# Shaping a minibinder for a Flavobacterium ferredoxin subunit

Our target was a Flavobacterium protein, the ferredoxin subunit of a nitrite reductase or a ring-hydroxylating dioxygenase. Its binding site spanned strands and loops, mixing hydrophobic side chains with serines and threonines.

The target sequence: MKKHLLYLLIFPLFLCCSKDENKRNTNPFLPDYSFSIIIDPDLPLYAELKTAINPVLITSANVGVNGIFVIKISDTNFLAWEANCPNQYPSECSRMVKLNNTTAKCNCDGLEYSLLTGVGGGNYTLKPYRVEILGTTIRVYN

The starting binder, 63 residues long: QQEEEEQEFQEFREMVESHMLAFREAMRNNQQGGEEMKKFAKELEEQVKEAYKKQLEQQKKQQ

Co-folded model of the target and the binder:
């Protein structure tokens, strides 16, 4: 008979049911460019994506603001993140580097970000992009 | 016993991946995430690392 659970029920109700418009979702440092790229892990350039938790930095023209990181979680789950530091305007130092298989580092401010969750230093987390699985290829887009 | 442990691990991994997808969708709508979202992210990241550490150990048996 756990009567004290009522305190917990009130908390989620106020947070979970809020359906606001998308006003607070924008990152003031990063423009919101539309793009679409098809990535084929069977090509040598992208072969690292065949292995889970082995991210690839893609710097092709017109992909994200300053490139993207793509990381495989499973055969049905890929994540994609903007490669420009989320707390820096685009500049010569602002495209992050892969520090290890789960972490990207911003060379402008030294902050590090998880490629698994997008959380790191600074006020803003990594900008996520959508991923669509198309048989043996994936499509990353915004 | 061995089959049971393997099944439990598979279920754990699938649950973690499901939460990763839900978390990414929430981040798309709120990149400044509150403290609750950041706490959940930290717990989720630890669970992801645990799951894939076990996979790496299994791959070493292929030497």
């Amino acid at each position: 008979m756990k009567k004290h659970l009522l305190y917990l029920l009130i908390f989620p109700l106020f947070l979970c049911c809020s359906k606001d418009e998308n006003k607070r979702n924008t990152n003031p440092f990063l423009p919101d460019y539309s793009f679409s790229i098809i990535i084929d892990p069977d090509l040598p350039l992208y072969a690292e994506l065949k292995t889970a938790i082995n991210p690839v930095l893609i710097t092709s023209a017109n992909v994200g603001v300053n490139g993207i990181f793509v990381i495989k979680i499973s055969d049905t789950n890929f994540l994609a993140w903007e490669a420009n530091c989320p707390n820096q305007y685009p500049s010569e130092c602002s495209r992050m580097v892969k520090l290890n298989n789960t972490t990207a580092k911003c060379n402008c401010d030294g902050l590090e970000y998880s490629l698994l969750t997008g959380v790191g230093g600074g006020n803003y987390t990594l900008k996520p992009y959508r991923v669509e699985i198309l048989g043996t290829t994936i499509r990353v887009y915004n | 016993q061995q089959e049971e442990e393997e099944q439990e691990f598979q279920e754990f991994r699938e649950m973690v991946e499901s939460h990763m997808l839900a978390f990414r969708e929430a981040m798309r709508n709120n990149q400044q995430g509150g403290e609750e979202m950041k706490k959940f992210a930290k717990e989720l990241e630890e669970q992801v690392k645990e799951a894939y550490k076990k996979q790496l150990e299994q791959q070493k048996k292929q030497q």

The binder's first helix lay along target Ile73, Leu79 and Trp81, and its second along target Leu116, Thr117 and Val119. All structures and binding outcomes here were computed, and none was measured. Each mutant carried changes to the running best, initially this starting binder.

## 1. Glutamate 36 to lysine

Modeling suggested that, upon changing glutamate 36 to lysine, the binder roughly retained its affinity. Neither side chain at this second-helix position held a steady target contact. The pose shifted and traded contacts elsewhere without clear benefit, so glutamate stayed.

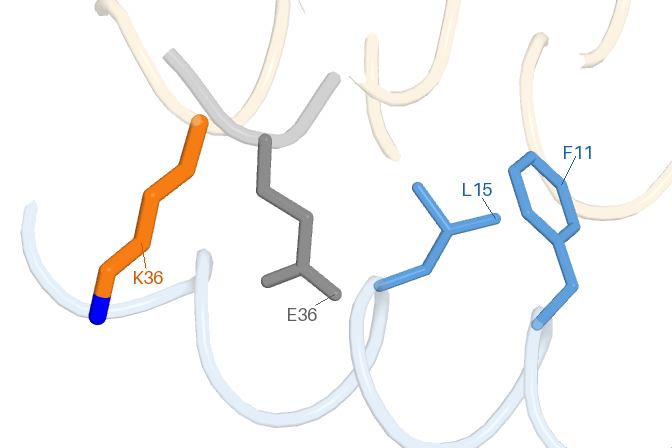
Glutamate 36 (old side chain, gray) to lysine (new, orange), with target Phe11 and Leu15 (blue). Each close-up shows one of several predicted models, with close polar atoms joined by dashes; some don't hold up in repeat predictions, and the text doesn't count them.

## 2. Glutamine 31 to glutamate

Next to the running best, the glutamine 31 to glutamate mutant was predicted to bind worse. This loop glutamine had no lasting contact, and the mutant could not be placed reliably, leaving the loss unexplained.

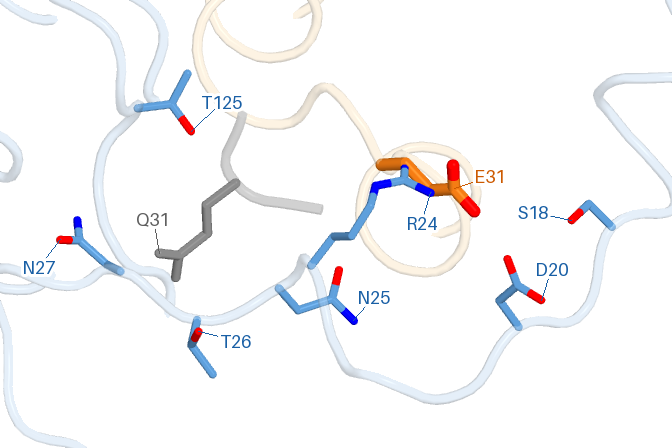
Glutamine 31 to glutamate, laid onto the earlier pose, with target Asn25, Asn27 and Thr125.

## 3. Arginine 24 to glutamine, glutamine 31 to glutamate

Following the changes of arginine 24 to glutamine and glutamine 31 to glutamate, the binder was expected to bind about as strongly as before. In the first helix, position 24 still touched target Leu79 but lost its hydrogen bond to the Tyr129 backbone. Binder Glu31 now hydrogen-bonded to target Asn27 and Thr125, perhaps compensating. Neither change was kept.

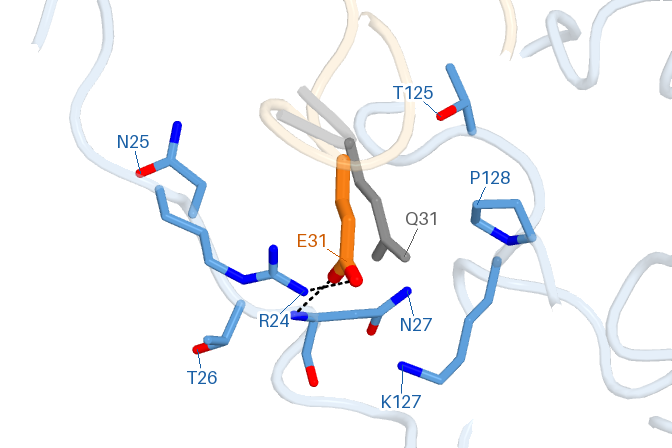
Glutamine 31 to glutamate, with target Asn27 and Thr125.

## 4. Glutamate 36 to tyrosine, glutamate 45 to isoleucine

Modeling suggested that changing glutamate 36 to tyrosine and glutamate 45 to isoleucine cost affinity. No dependable pose emerged. On the second helix, Glu45 had rested against target Leu116 and hydrogen-bonded to Ser114. Isoleucine cannot make that bond, a plausible cost, although neither change was tested alone.

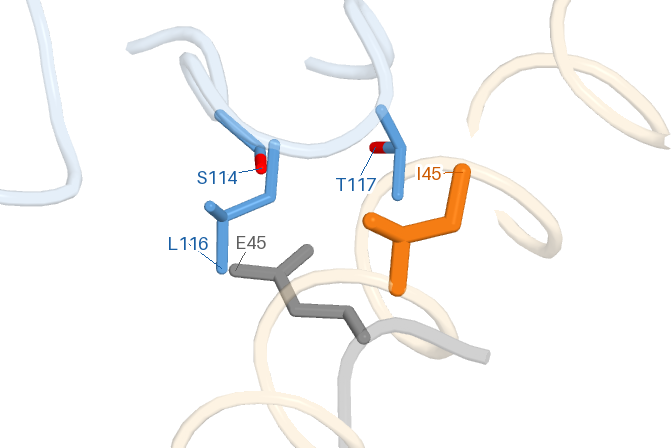
Glutamate 45 to isoleucine, laid onto the earlier pose, with target Ser114 and Leu116.

## 5. Arginine 24 to leucine, asparagine 30 to glycine

Against the running best, the mutant taking arginine 24 to leucine and asparagine 30 to glycine was predicted to bind worse. Its placement was uncertain. Leucine could not reproduce arginine's hydrogen bond to target Tyr129, while glycine may have loosened a loop that had grazed target Arg24 and Asn25. Either change could have been responsible.

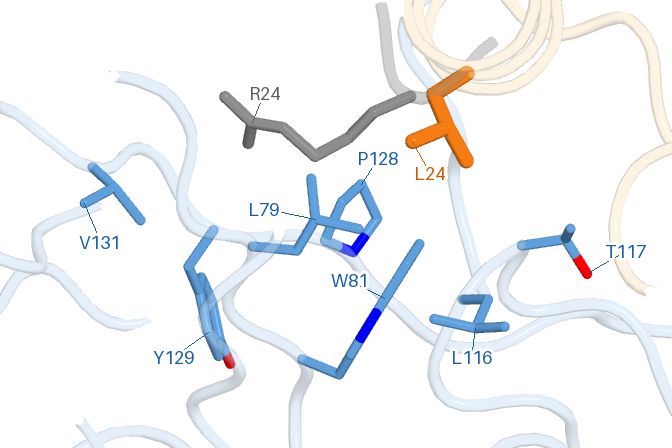
Arginine 24 to leucine, with target Leu79, Trp81 and Tyr129.

## 6. Valine 48 to isoleucine

Following the change of valine 48 to isoleucine, the binder was predicted to bind far more strongly, and it became the running best. Both residues leaned on target Leu116 from the second helix, but isoleucine's extra carbon may have seated the binder differently. Elsewhere, binder Gly33 gained a backbone hydrogen bond with target Asn123, and binder Lys38 reached target Val119 and the Gly122 backbone, while binder Met20 left Leu116.

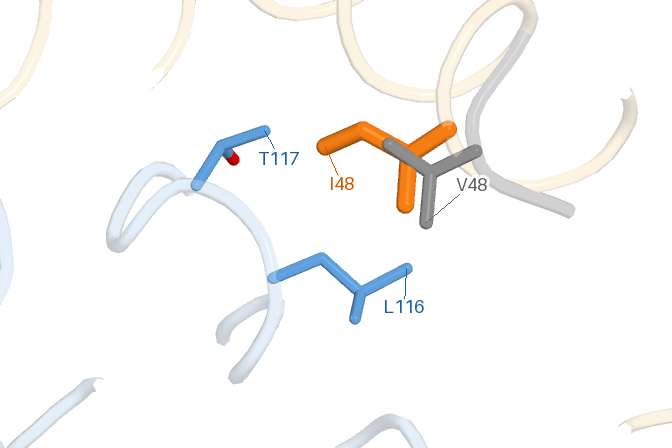
Valine 48 to isoleucine, with target Leu116 and Thr117.

## 7. Methionine 20 to leucine

In the model, changing methionine 20 to leucine lowered affinity. Both first-helix residues lay against target Ile73 and Leu79, so the contacts offered no clear explanation. Leucine's shape may simply have fitted less comfortably.

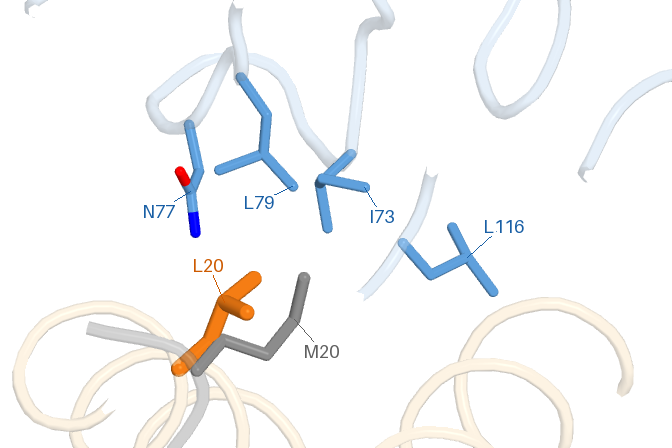
Methionine 20 to leucine, with target Ile73 and Leu79.

## 8. Phenylalanine 23 to threonine

Compared with the running best, the phenylalanine 23 to threonine mutant was expected to bind far worse. The ring had reached from the first helix to target Thr117 and Val119, and without it no convincing pose appeared. Small, polar threonine probably could not cover that surface.

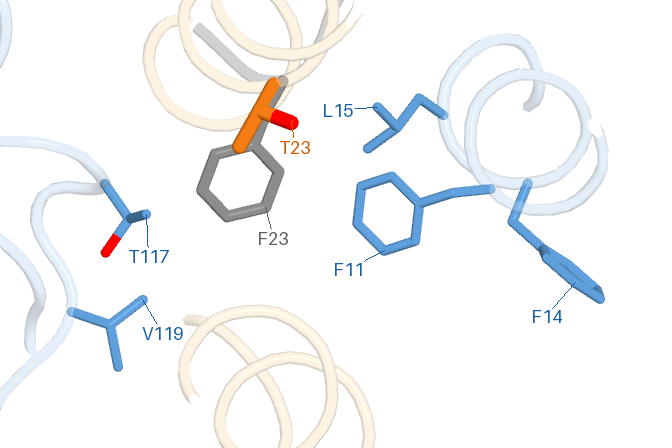
Phenylalanine 23 to threonine, with target Phe14, Thr117 and Val119.

## 9. Arginine 28 to glutamine

After the change of arginine 28 to glutamine, computed binding was much weaker. Late in the first helix, Arg28 had pressed against target Arg130 despite their shared positive charge. Glutamine met target Pro128 instead, and binder Lys38 lost its bond to target Gly122. Arginines can stack, and that packing may have outweighed the repulsion.

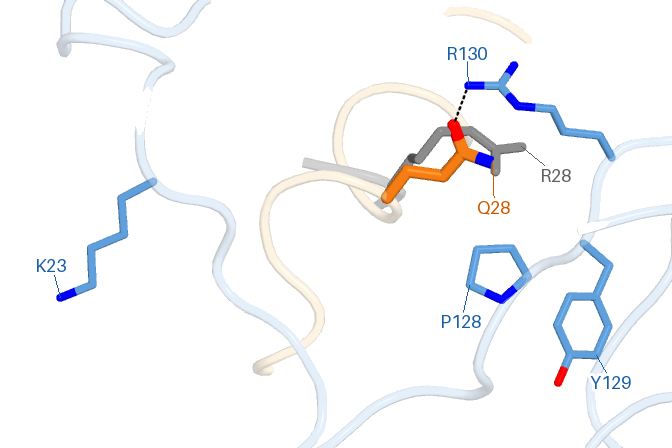
Arginine 28 to glutamine, with target Pro128 and Arg130.

## 10. Alanine 26 to proline

Modeling suggested that, upon changing alanine 26 to proline, the binder lost a great deal of affinity. Alanine had no stable target contact, and the mutant's pose was unresolved. Proline lacks the backbone hydrogen that helices rely on, so it probably distorted the first helix.

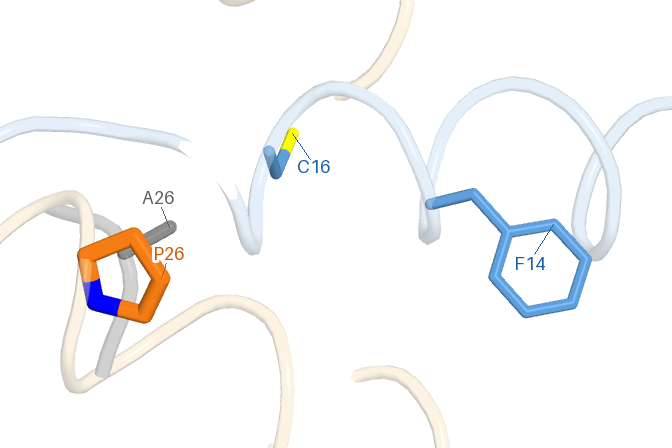
Alanine 26 to proline, with target Phe14 and Cys16.

## 11. Asparagine 30 to serine

Next to the running best, the asparagine 30 to serine mutant was predicted to bind far worse. Neither residue consistently touched the target, yet the pose moved and binder Lys38 lost its bond to target Gly122. Asparagine may have helped shape the binder's loop.

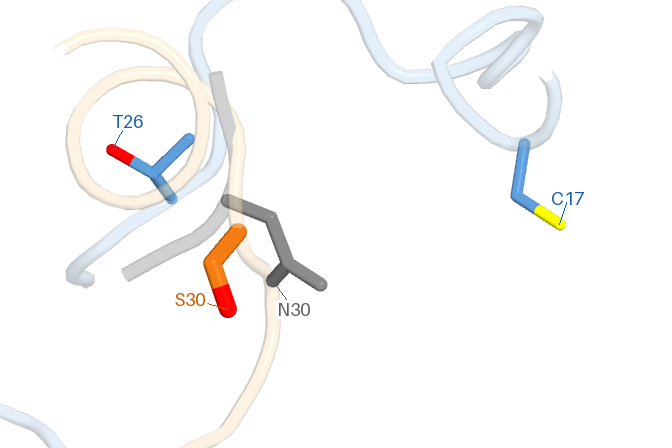
Asparagine 30 to serine, with target Cys17 and Thr26.

## 12. Glutamate 25 to arginine

Following the change of glutamate 25 to arginine, the binder was expected to bind more weakly. This first-helix position had no regular partner before or after, but the pose shifted and binder Arg28 stopped packing against target Arg130. Another positive charge may have unsettled that pairing.

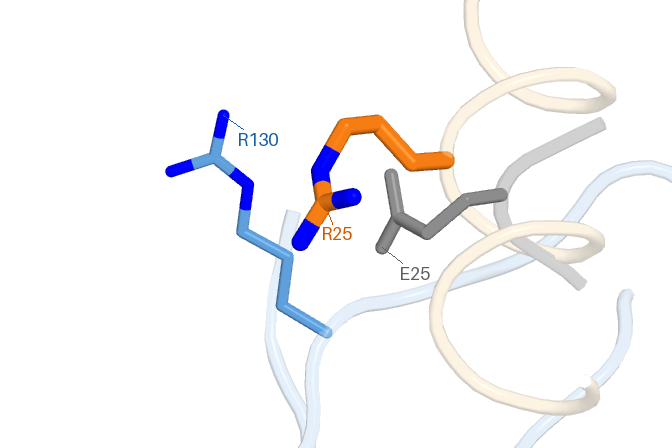
Glutamate 25 to arginine, with target Arg130.

## 13. Leucine 44 to tyrosine

Modeling indicated a large loss of affinity upon changing leucine 44 to tyrosine. Leucine had met target Thr117 from the second helix, whereas the mutant could not be positioned with confidence. The bulkier ring perhaps lacked room.

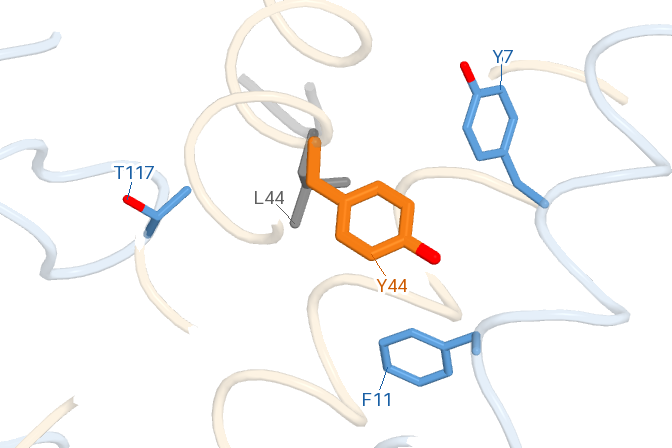
Leucine 44 to tyrosine, with target Tyr7, Phe11 and Thr117.

## 14. Alanine 51 to leucine

Beside the running best, the alanine 51 to leucine mutant was predicted to bind better, and the change was carried forward. Alanine had made no steady contact from the second helix, while leucine just brushed target Ile73. It may have extended the hydrophobic face, though so light a touch was only a partial explanation.

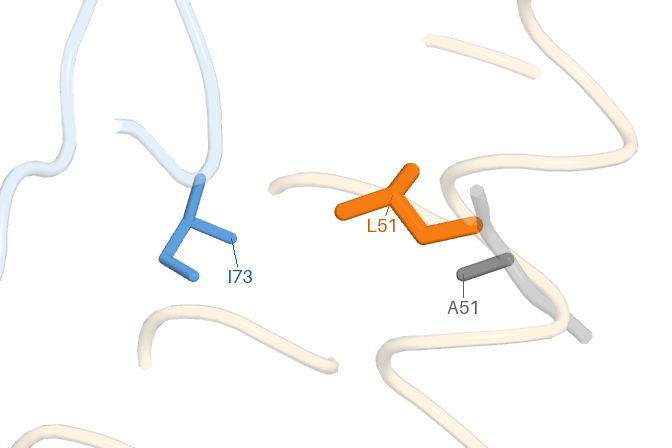
Alanine 51 to leucine, with target Ile73.

## 15. Glutamate 17 to aspartate, methionine 20 to isoleucine

Following the changes of glutamate 17 to aspartate and methionine 20 to isoleucine, predicted binding was stronger, and both were kept. The shorter acid on the first helix retained a hydrogen bond to target Thr76 and exchanged Ser74 for Asn77 as a bonding partner. Isoleucine touched target Ile73, Asn77 and Leu79 more lightly than methionine had, while binder Arg13 settled against target Ser74 and Thr76. The helix may have sat better, but neither change could be credited alone.

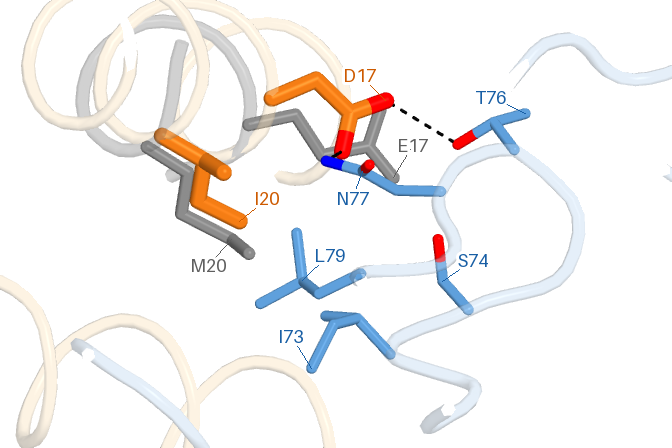
Glutamate 17 to aspartate and methionine 20 to isoleucine, with target Ile73, Thr76, Asn77 and Leu79.

## 16. Arginine 24 to leucine

Modeling suggested that, upon changing arginine 24 to leucine, the binder gained affinity, making this the running best. Arginine had touched target Leu79, Trp81 and Pro128 and hydrogen-bonded to the backbones of Ala80 and Tyr129. Leucine kept only Trp81, perhaps covering its ring without the cost of burying a charge. The loss in mutant 5 might therefore have reflected the accompanying glycine or the earlier sequence background.

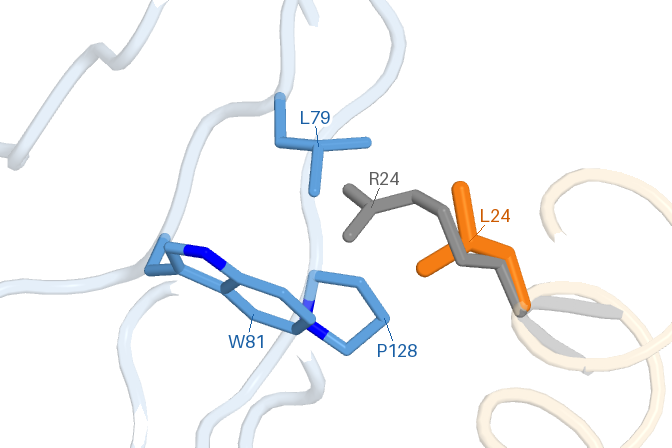
Arginine 24 to leucine, the old binder laid onto the new pose, with target Leu79, Trp81 and Pro128.

## 17. Alanine 22 to histidine

Next to the running best, the alanine 22 to histidine mutant was expected to bind about equally well. Alanine had touched target Phe11 from the first helix, and histidine found no stable partner, suggesting that this contact mattered little. Alanine stayed.

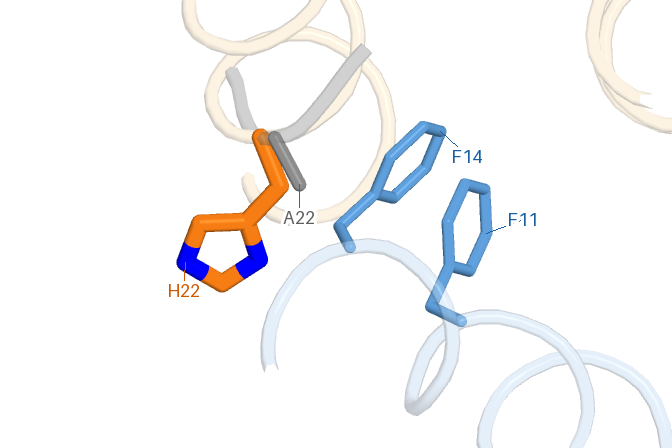
Alanine 22 to histidine, with target Phe11 and Phe14.

## 18. Arginine 28 to tyrosine, leucine 44 to lysine

After the changes of arginine 28 to tyrosine and leucine 44 to lysine, computed binding was far weaker. Tyrosine retained contact with target Arg130 and added Pro128 and Tyr129, hydrogen-bonding to the latter's backbone. Lysine, however, only skimmed target Thr117, where leucine had packed, and binder Glu45 lost its bond to target Ser114. A charge at position 44 may have been costly, but the effects could not be separated.

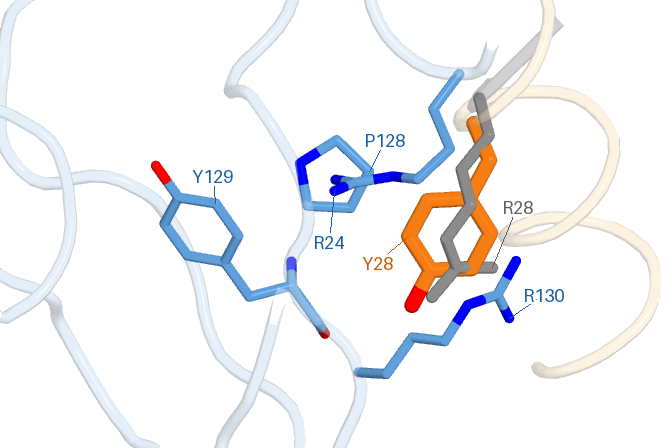
Arginine 28 to tyrosine, with target Pro128, Tyr129 and Arg130.

## What this target wanted

The best design overall was mutant 16, predicted to bind far better than the start through a confidently modeled interface. It carried the new residues Asp17, Ile20, Leu24, Ile48 and Leu51.

Its sequence: QQEEEEQEFQEFREMVDSHILAFLEAMRNNQQGGEEMKKFAKELEEQIKELYKKQLEQQKKQQ

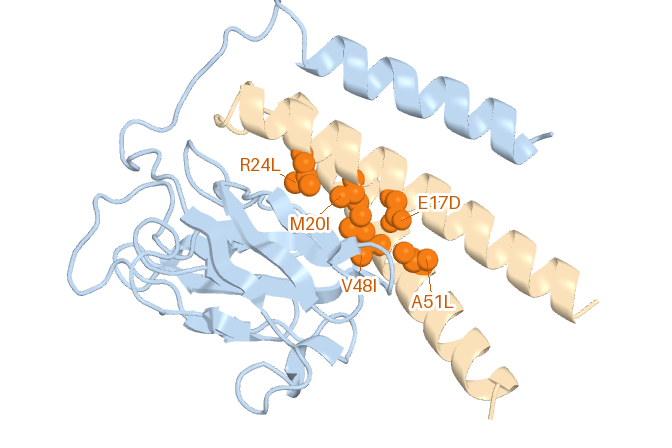
The final complex, with the target pale blue, the binder pale orange and side chains differing from the start as orange spheres.

The predictions favored a hydrophobic face with closely fitted shapes. That meant an aromatic ring at binder position 23 over target Phe14, Thr117 and Val119, leucine at 24 and methionine at 27 against target Trp81, leucine at 44 on target Thr117, and leucine at 51 near target Ile73. The largest predicted gain came from isoleucine at 48, against target Leu116.

Around that face, the favored design placed acids at 17 and 45, hydrogen-bonding to target Thr76, Asn77 and Ser114. It kept Arg28 against target Arg130, and its loop made backbone hydrogen bonds with target Asn123 and Thr125.

The predictions argued against a small polar residue at binder position 23, arginine at 25, proline at 26, tyrosine and possibly lysine at 44, and replacing Arg28 or Asn30. Even the conservative leucine at 20 was disfavored, so similar chemistry did not guarantee similar predicted binding.